The target was an oxidoreductase of the short-chain dehydrogenase/reductase (SDR) family from Pseudomonadota. Its site was formed from several loops and neighbouring helices, and the binder was a helical miniprotein of 80 residues. Every structure and binding outcome described here was computed, and nothing was measured.

Target sequence: MKLEGKVAIITGAAQGIGAGVAREFLAEGCRVMIADIQKDKGAALAAELGGSDVCRFCECDVTRSDQVQALLDATVAAWGVIHIVVCNSGISRNGTILEISEEDFDEVIAVNLKGAFLVGRAGARWMVDNGVHGAIINMSSINAVICSPTIVPYAVSKGGLNQLTAVMALGLAPHGIRVNGVGPGSIDTELLSKIFSTDPDAMRGILSRTPMQRLGTAKEIGRICVFLASEDSSYMTGQTIYADGGRLKLAYNVPVKEQADG

Starting binder sequence: GVNYDEFELMEGVEILLERVEKMKNDPEMIKKYISLVIEIIEEVDDKGNKRQFLKVLKRLLEKYDDEEAKEFYEKVKKEL

Modelled complex:
Amino acid sequence: MKLEGKVAIITGAAQGIGAGVAREFLAEGCRVMIADIQKDKGAALAAELGGSDVCRFCECDVTRSDQVQALLDATVAAWGVIHIVVCNSGISRNGTILEISEEDFDEVIAVNLKGAFLVGRAGARWMVDNGVHGAIINMSSINAVICSPTIVPYAVSKGGLNQLTAVMALGLAPHGIRVNGVGPGSIDTELLSKIFSTDPDAMRGILSRTPMQRLGTAKEIGRICVFLASEDSSYMTGQTIYADGGRLKLAYNVPVKEQADG
Amino acid sequence: GVNYDEFELMEGVEILLERVEKMKNDPEMIKKYISLVIEIIEEVDDKGNKRQFLKVLKRLLEKYDDEEAKEFYEKVKKEL
Repeated sequence: MKLEGKVAIITGAAQGIGAGVAREFLAEGCRVMIADIQKDKGAALAAELGGSDVCRFCECDVTRSDQVQALLDATVAAWGVIHIVVCNSGISRNGTILEISEEDFDEVIAVNLKGAFLVGRAGARWMVDNGVHGAIINMSSINAVICSPTIVPYAVSKGGLNQLTAVMALGLAPHGIRVNGVGPGSIDTELLSKIFSTDPDAMRGILSRTPMQRLGTAKEIGRICVFLASEDSSYMTGQTIYADGGRLKLAYNVPVKEQADG
Repeated sequence: GVNYDEFELMEGVEILLERVEKMKNDPEMIKKYISLVIEIIEEVDDKGNKRQFLKVLKRLLEKYDDEEAKEFYEKVKKEL
């Protein structure tokens, strides 16, 4: 098992991609602290995933440094060590540059960027102080690189997160700590399934931009996180790996109308 | 309640808005989307997430006169 005997903290792990990462880490012999603000859902998932010896839950708002410290303390109380931190907590607020409020902008930056900084720094501090040569993984997005007009703070936060990954990697390399990121494309989720069930044609837009002609899965993202957390990636630090079904490499042009309609 | 992760919210809301923009003269599909979005808003606990889907509902109501859905929109908006 690639993560045998390792201990990981995964934020935003009560559902979605984070829960998928937790499942794949556990399947590789890792013990996992599920962290999320969703108390009931996170606790239920931890119980489902294999019982208290291998998976536990800690309620944590990643924008609150006191709660981030409590999360680390709970993990160490449970298993005595922290080897891996996955910064996966995030939110989105939709709006164009003319519509997005300052409050929505700040909220997205606080969770997606500052939250990753707080959790990653606290984990790194613990690892350095305890001589652990660990790994930190930041969940980014293809929207760190490409974007649409309606994802203003989200795209900014993921672009910033890629640079946070790089600067943390440089500063932590002398301590044997690697820092990398994962940038998913379109992933099969409960919300997308509801939309697709209501309107099967809604998926045409996504699929027309995805050479592999399908959505990715949380398991596929989790497998990349296993790789980045394991010795298989021992010479990788500062990199963000994109898993997008080929979307980033597809030249995508807006159709050019011959004339304004008159 | 249910809360969606960042990835679901970012992409799901964008898909919904894109489809609403492309819907022309299809009141049956607009009604299906109004019902779906109301269901989602009712399921979601987080105020920020509700606000995201409320934006989608507003756009749908600009395209289709649904008095019940308008009342729901105004009620939720006041609670947020």

The binder's N-terminal loop and first helix ran past target Ile17, Gly90 to Asn94, Tyr154 and Pro184 to Leu191. Its second helix lay against target Leu191 to Asp199, and its third reached Arg93 and Asn94. Each round made replacements in the binder and was compared with the working design, the best up to that point.

In round 1, with Glu8Met and Leu16Lys, predicted affinity fell sharply, and the pair was discarded. Binder Glu8 had hydrogen-bonded to the backbone of target Glu190 and Leu191, while Leu16 had rested against target Ile195. Methionine cannot reproduce a carboxylate's hydrogen bonds, and lysine brings charge to a hydrophobic contact, so either could have been responsible. The variant could not be placed reliably on the target, leaving no new contacts to interpret.

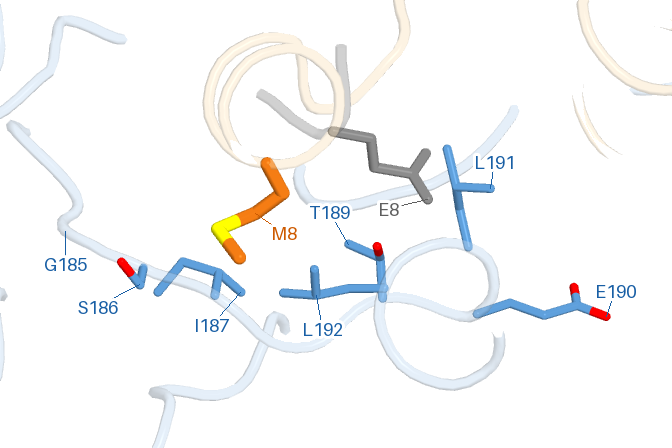
Glu8Met beside target Thr189, Glu190 and Leu191, with the old side chain gray, the new one orange and target residues blue. Throughout, dashed lines are the polar contacts of just the one model drawn; the text goes by what most predictions agree on, which may be fewer bonds.

In round 2, introducing Phe7His and Met10Ala raised predicted binding, and the variant became the working design. His7 kept the phenylalanine's contacts with target Ile17 and Pro184. Ala10 gave up the methionine's reach to target Asn143 and Ile151 but stayed against Tyr154, and its backbone gained a hydrogen bond to Asn94. Binder Glu8 also bonded to target Thr189, although Glu6 and Glu14 lost bonds to target Tyr154 and Thr150, respectively. Less bulk may have let the helix settle better, but neither replacement was tested alone.

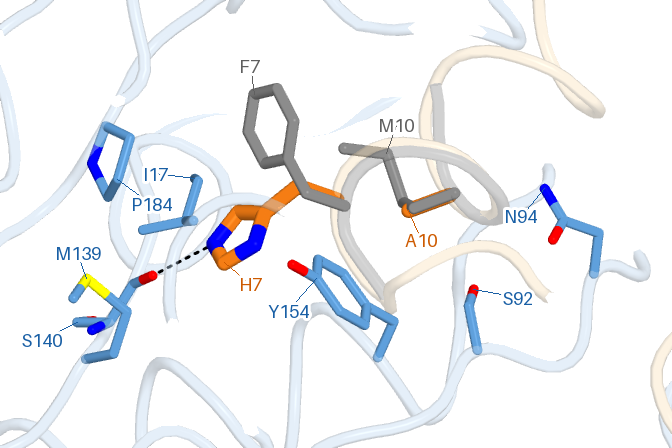
Phe7His and Met10Ala among target Ile17, Asn94, Tyr154 and Pro184.

Round 3 tried Asp5Glu and Glu11Gln: a weaker predicted binder, which was dropped. Glu5 preserved the hydrogen bond to the backbone of target Ile17 and added contact with Gly16. Gln11 still bonded to target Ser186 and reached the backbone of Ile187, but the neutral amide lost the salt bridge to Arg247. That loss was a plausible cause, though binder Asn3 and Tyr4 also let go of target Gln38 and Gln15, so the longer side chain at position 5 may have contributed.

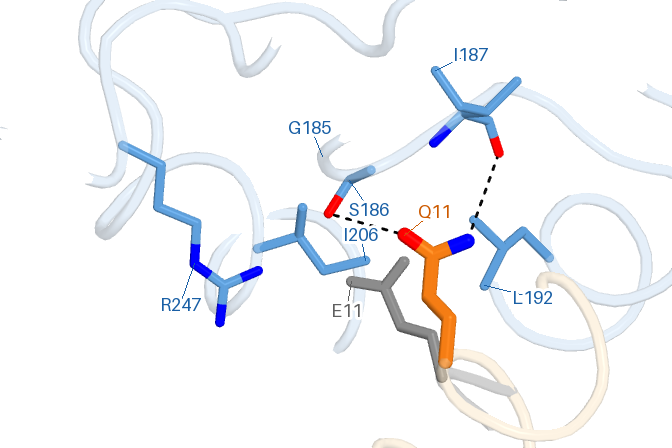
Glu11Gln near target Ser186, Ile187, Leu192 and Arg247.

In round 4, Gln52Glu had essentially no effect on the modelled interaction and was not kept. Both side chains lay against target Arg93 and hydrogen-bonded to the backbone of Asn94. The glutamate also came close to the like charge of target Asp104, perhaps offsetting any benefit of sitting near an arginine.

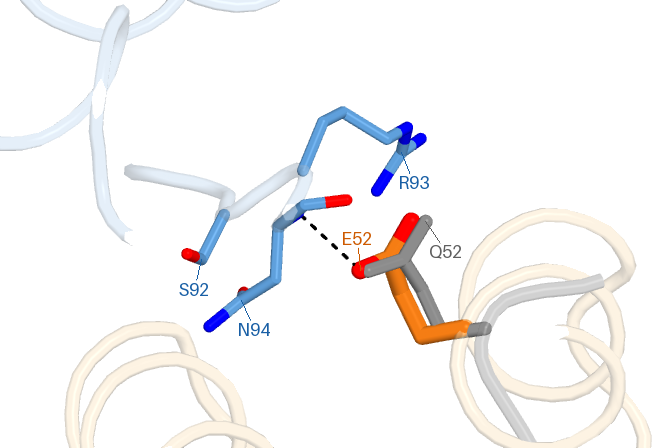
Gln52Glu beside target Ser92, Arg93 and Asn94.

In round 5, with Lys32Arg, predicted affinity stayed about where it was, and the lysine was retained. It had only grazed target Thr198, whereas arginine leaned on that residue and hydrogen-bonded to its backbone. An extra bond at the margin of the interface was apparently worth little, possibly because water competed for it.

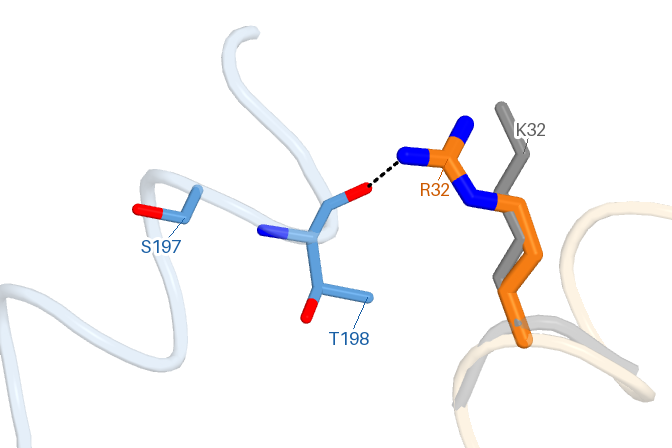
Lys32Arg next to target Ser197 and Thr198.

In round 6, introducing Leu9Ile and Ala10Leu lowered predicted binding, and neither was adopted. Position 9 made only glancing contact with the target in either form. Leu10 reached target Ser92 and Ile151 as well as Tyr154, but its backbone no longer bonded to Asn94, and binder Glu8 lost its bond to target Thr189. The larger residue may have shifted the helix, although isoleucine, which suits helices less well than leucine, could share the blame.

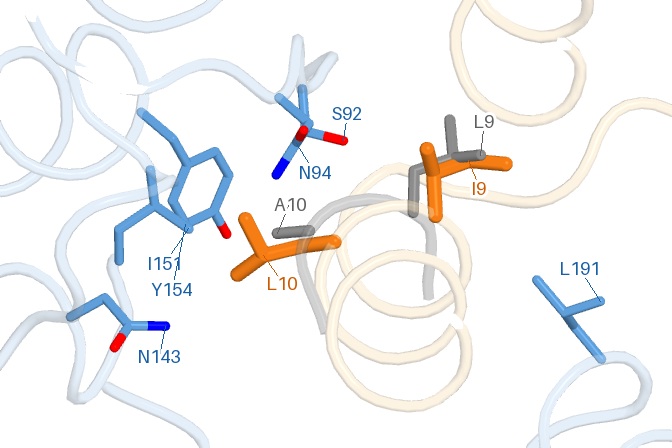
Ala10Leu and Leu9Ile among target Ser92, Asn94, Ile151, Tyr154 and Leu191.

Round 7 tried Val2Tyr and Glu6Asn: no clear change in predicted binding, so the working design stood. Tyr2 settled against target Lys41, which valine had merely brushed. Asn6 stayed against target Gly90, Ile91 and Tyr154, exchanging the salt bridge with Lys158 for hydrogen bonds to Lys158, Tyr154 and the backbone of Asn88. The charge at position 6 therefore looked dispensable, unless the tyrosine was compensating.

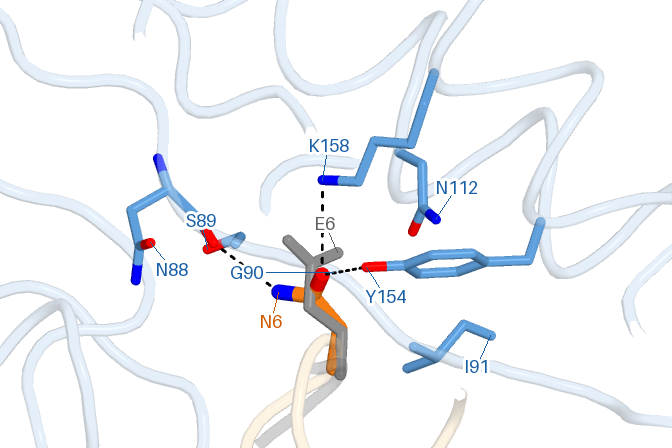
Glu6Asn among target Asn88, Gly90, Ile91, Tyr154 and Lys158.

In round 8, Leu36Asn was computed to be unfavorable and was rejected. On the binder's second helix, leucine had covered target Ile195 and the adjoining Lys194 and Thr198. Asparagine offered only a hydrogen bond to Thr198, and binder Ile15 also lost touch with target Phe196. This single replacement suggested that nonpolar coverage was worth more here than a polar bond.

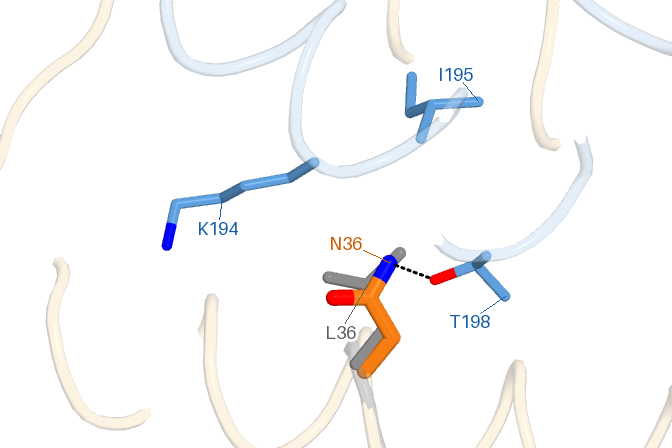
Leu36Asn facing target Lys194, Ile195 and Thr198.

In round 9, with Leu9His and Glu14Met, predicted affinity held roughly steady, and neither was carried forward. His9 remained at the fringe of target Ser92 and Leu191. Met14 traded a hydrogen bond to target Ser148 for close contact with Ser148 and Ile151, while the backbone bond from binder Ala10 to target Asn94 disappeared. Position 14 seemed to accept either polar or nonpolar chemistry.

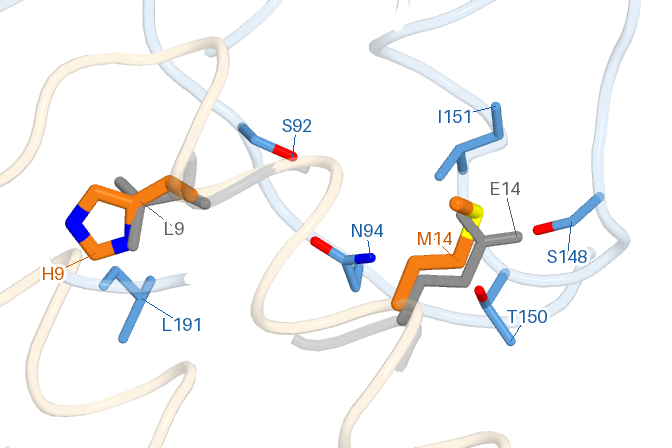
Glu14Met and Leu9His near target Ser92, Ser148, Ile151 and Leu191.

In round 10, introducing Arg19Trp left predicted binding largely intact, and arginine stayed. It had formed a salt bridge with target Asp199 and lain along Asp201 and Ala202, whereas tryptophan scarcely reached Asp199. Giving up those contacts cost little, which suggested that they were not central to the interface.

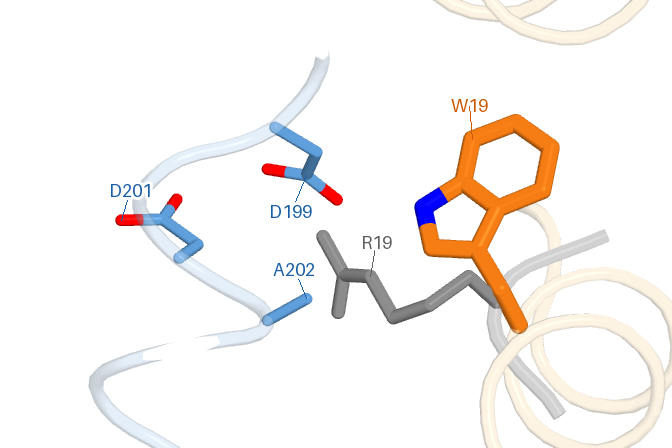
Arg19Trp near target Asp199, Asp201 and Ala202.

Round 11 tried Glu6Ala: a stronger predicted binder, which became the working design. Alanine kept the contacts with target Gly90 and Ile91 but gave up Tyr154 and the salt bridge with Lys158. Next door, binder His7 gained a hydrogen bond to the backbone of target Gly185 and contact with Ile187, and binder Glu14 closed on target Ile151. Burying a glutamate may have cost more than its salt bridge repaid. Since the polar asparagine had brought no gain in round 7, a small nonpolar residue seemed the better fit.

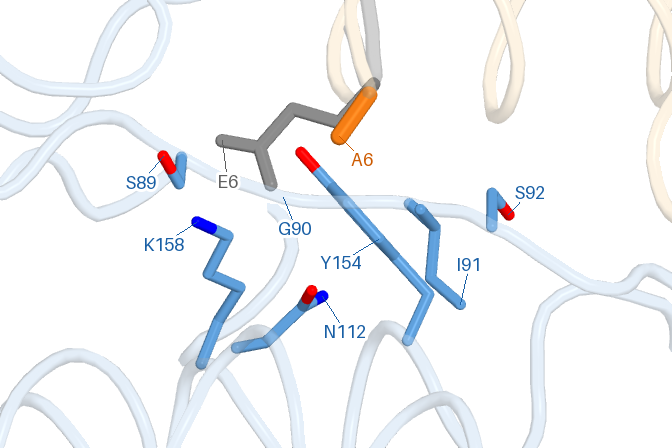
Glu6Ala among target Gly90, Ile91, Tyr154 and Lys158.

In round 12, Ala10Gly and Leu16Ala were together unfavorable in the model and were set aside. Gly10 retained the backbone bond to target Asn94 but no longer touched Tyr154, and Ala16 fell short of target Ile195. Binder Glu14 and Leu17 also lost their fit against target Ile151 and Thr150. Both replacements removed nonpolar surface, and glycine tends to loosen a helix, so either could explain the decline.

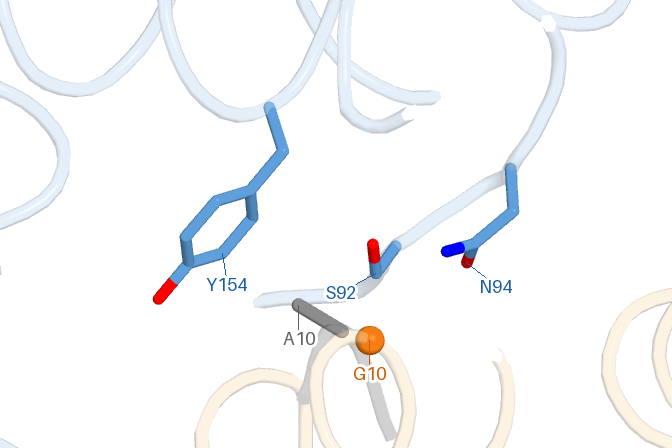
Ala10Gly beside target Ser92, Asn94 and Tyr154.

In round 13, with Glu8Asn and Ala10Tyr, predicted affinity decreased, and the working design was unchanged. The shorter Asn8 still bonded to target Thr189 but missed the backbone of Glu190 and Leu191. Tyr10 kept the Asn94 bond, hydrogen-bonded to target Asn143 and lay against Ile151 and Tyr154, while binder Glu11, Glu14 and Leu17 lost nearby contacts. The lost backbone bonds, crowding by the ring, or both may have outweighed the additions.

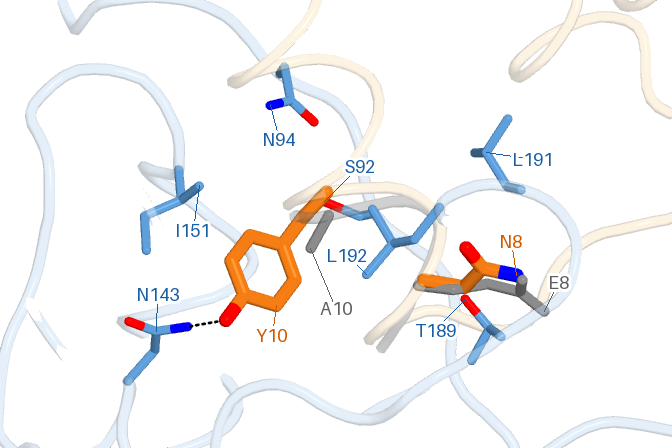
Glu8Asn and Ala10Tyr among target Asn94, Asn143, Ile151, Thr189 and Leu191.

In round 14, introducing Leu9Met and Gln52Glu improved predicted binding, and both entered the working design. Like leucine, Met9 only skimmed target Ser92, Asn94 and Leu191. Glu52 kept the glutamine's contacts with target Arg93 and Asn94 and again approached Asp104. Gln52Glu alone had been neutral on an earlier design, which hinted at methionine or the combination, but the contacts did not explain the gain.

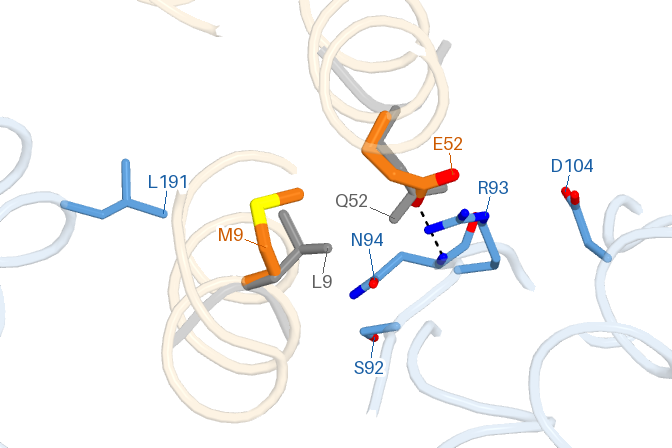
Gln52Glu and Leu9Met near target Ser92, Arg93, Asn94, Asp104 and Leu191.

Round 15 tried Val2Lys: no real change in predicted binding, and valine was kept. Lysine turned a faint contact with target Glu190 into a salt bridge, and binder Glu39 paired with target Lys194. As with the tyrosine tried earlier, a new contact from the binder's tip seemed to add little.

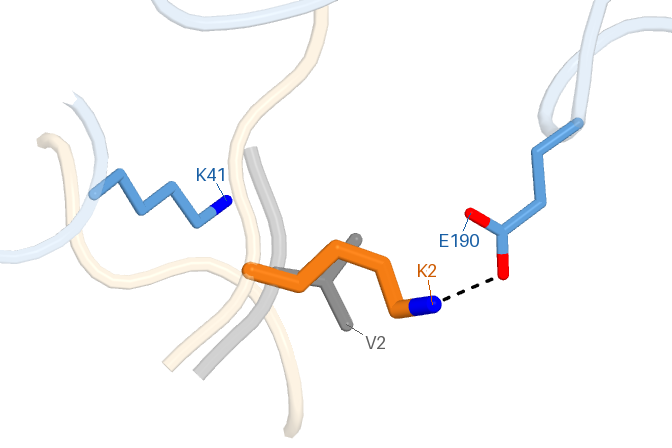
Val2Lys near target Lys41 and Glu190.

The best design overall came from round 14 and carried Glu6Ala, Phe7His, Leu9Met, Met10Ala and Gln52Glu. It was predicted to bind far better than the start, with a confidently modelled interface.

Final binder sequence: GVNYDAHEMAEGVEILLERVEKMKNDPEMIKKYISLVIEIIEEVDDKGNKREFLKVLKRLLEKYDDEEAKEFYEKVKKEL

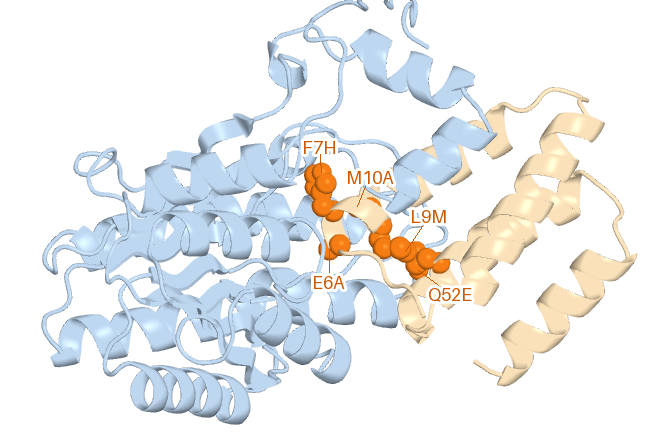
The whole final complex, with the target pale blue, the binder pale orange and side chains that differ from the start as orange spheres.

For this target, the predictions favored a closely seated first helix, with alanine at binder position 6 against target Gly90 and Ile91, and histidine at 7, able to bond to the Gly185 backbone. They favored glutamate at 8 for the backbone of target Glu190 and Leu191, alanine at 10 against Tyr154, glutamate at 11 beside Ser186, and leucines at 16 and 36 over Ile195. Only positions 6 and 36 among these were tested alone, so the other preferences were less certain, as was the value of Met9 with Glu52.

The predictions argued against a buried acid at binder position 6 and a small polar residue at 36. More tentatively, they disfavored bulk or glycine at 10, losing the carboxylate at 8 or 11, and a charged or shortened side chain at 16. Positions 2, 14, 19 and 32 tolerated the changes tried, and extra hydrogen bonds or salt bridges at the rim brought no clear predicted gain.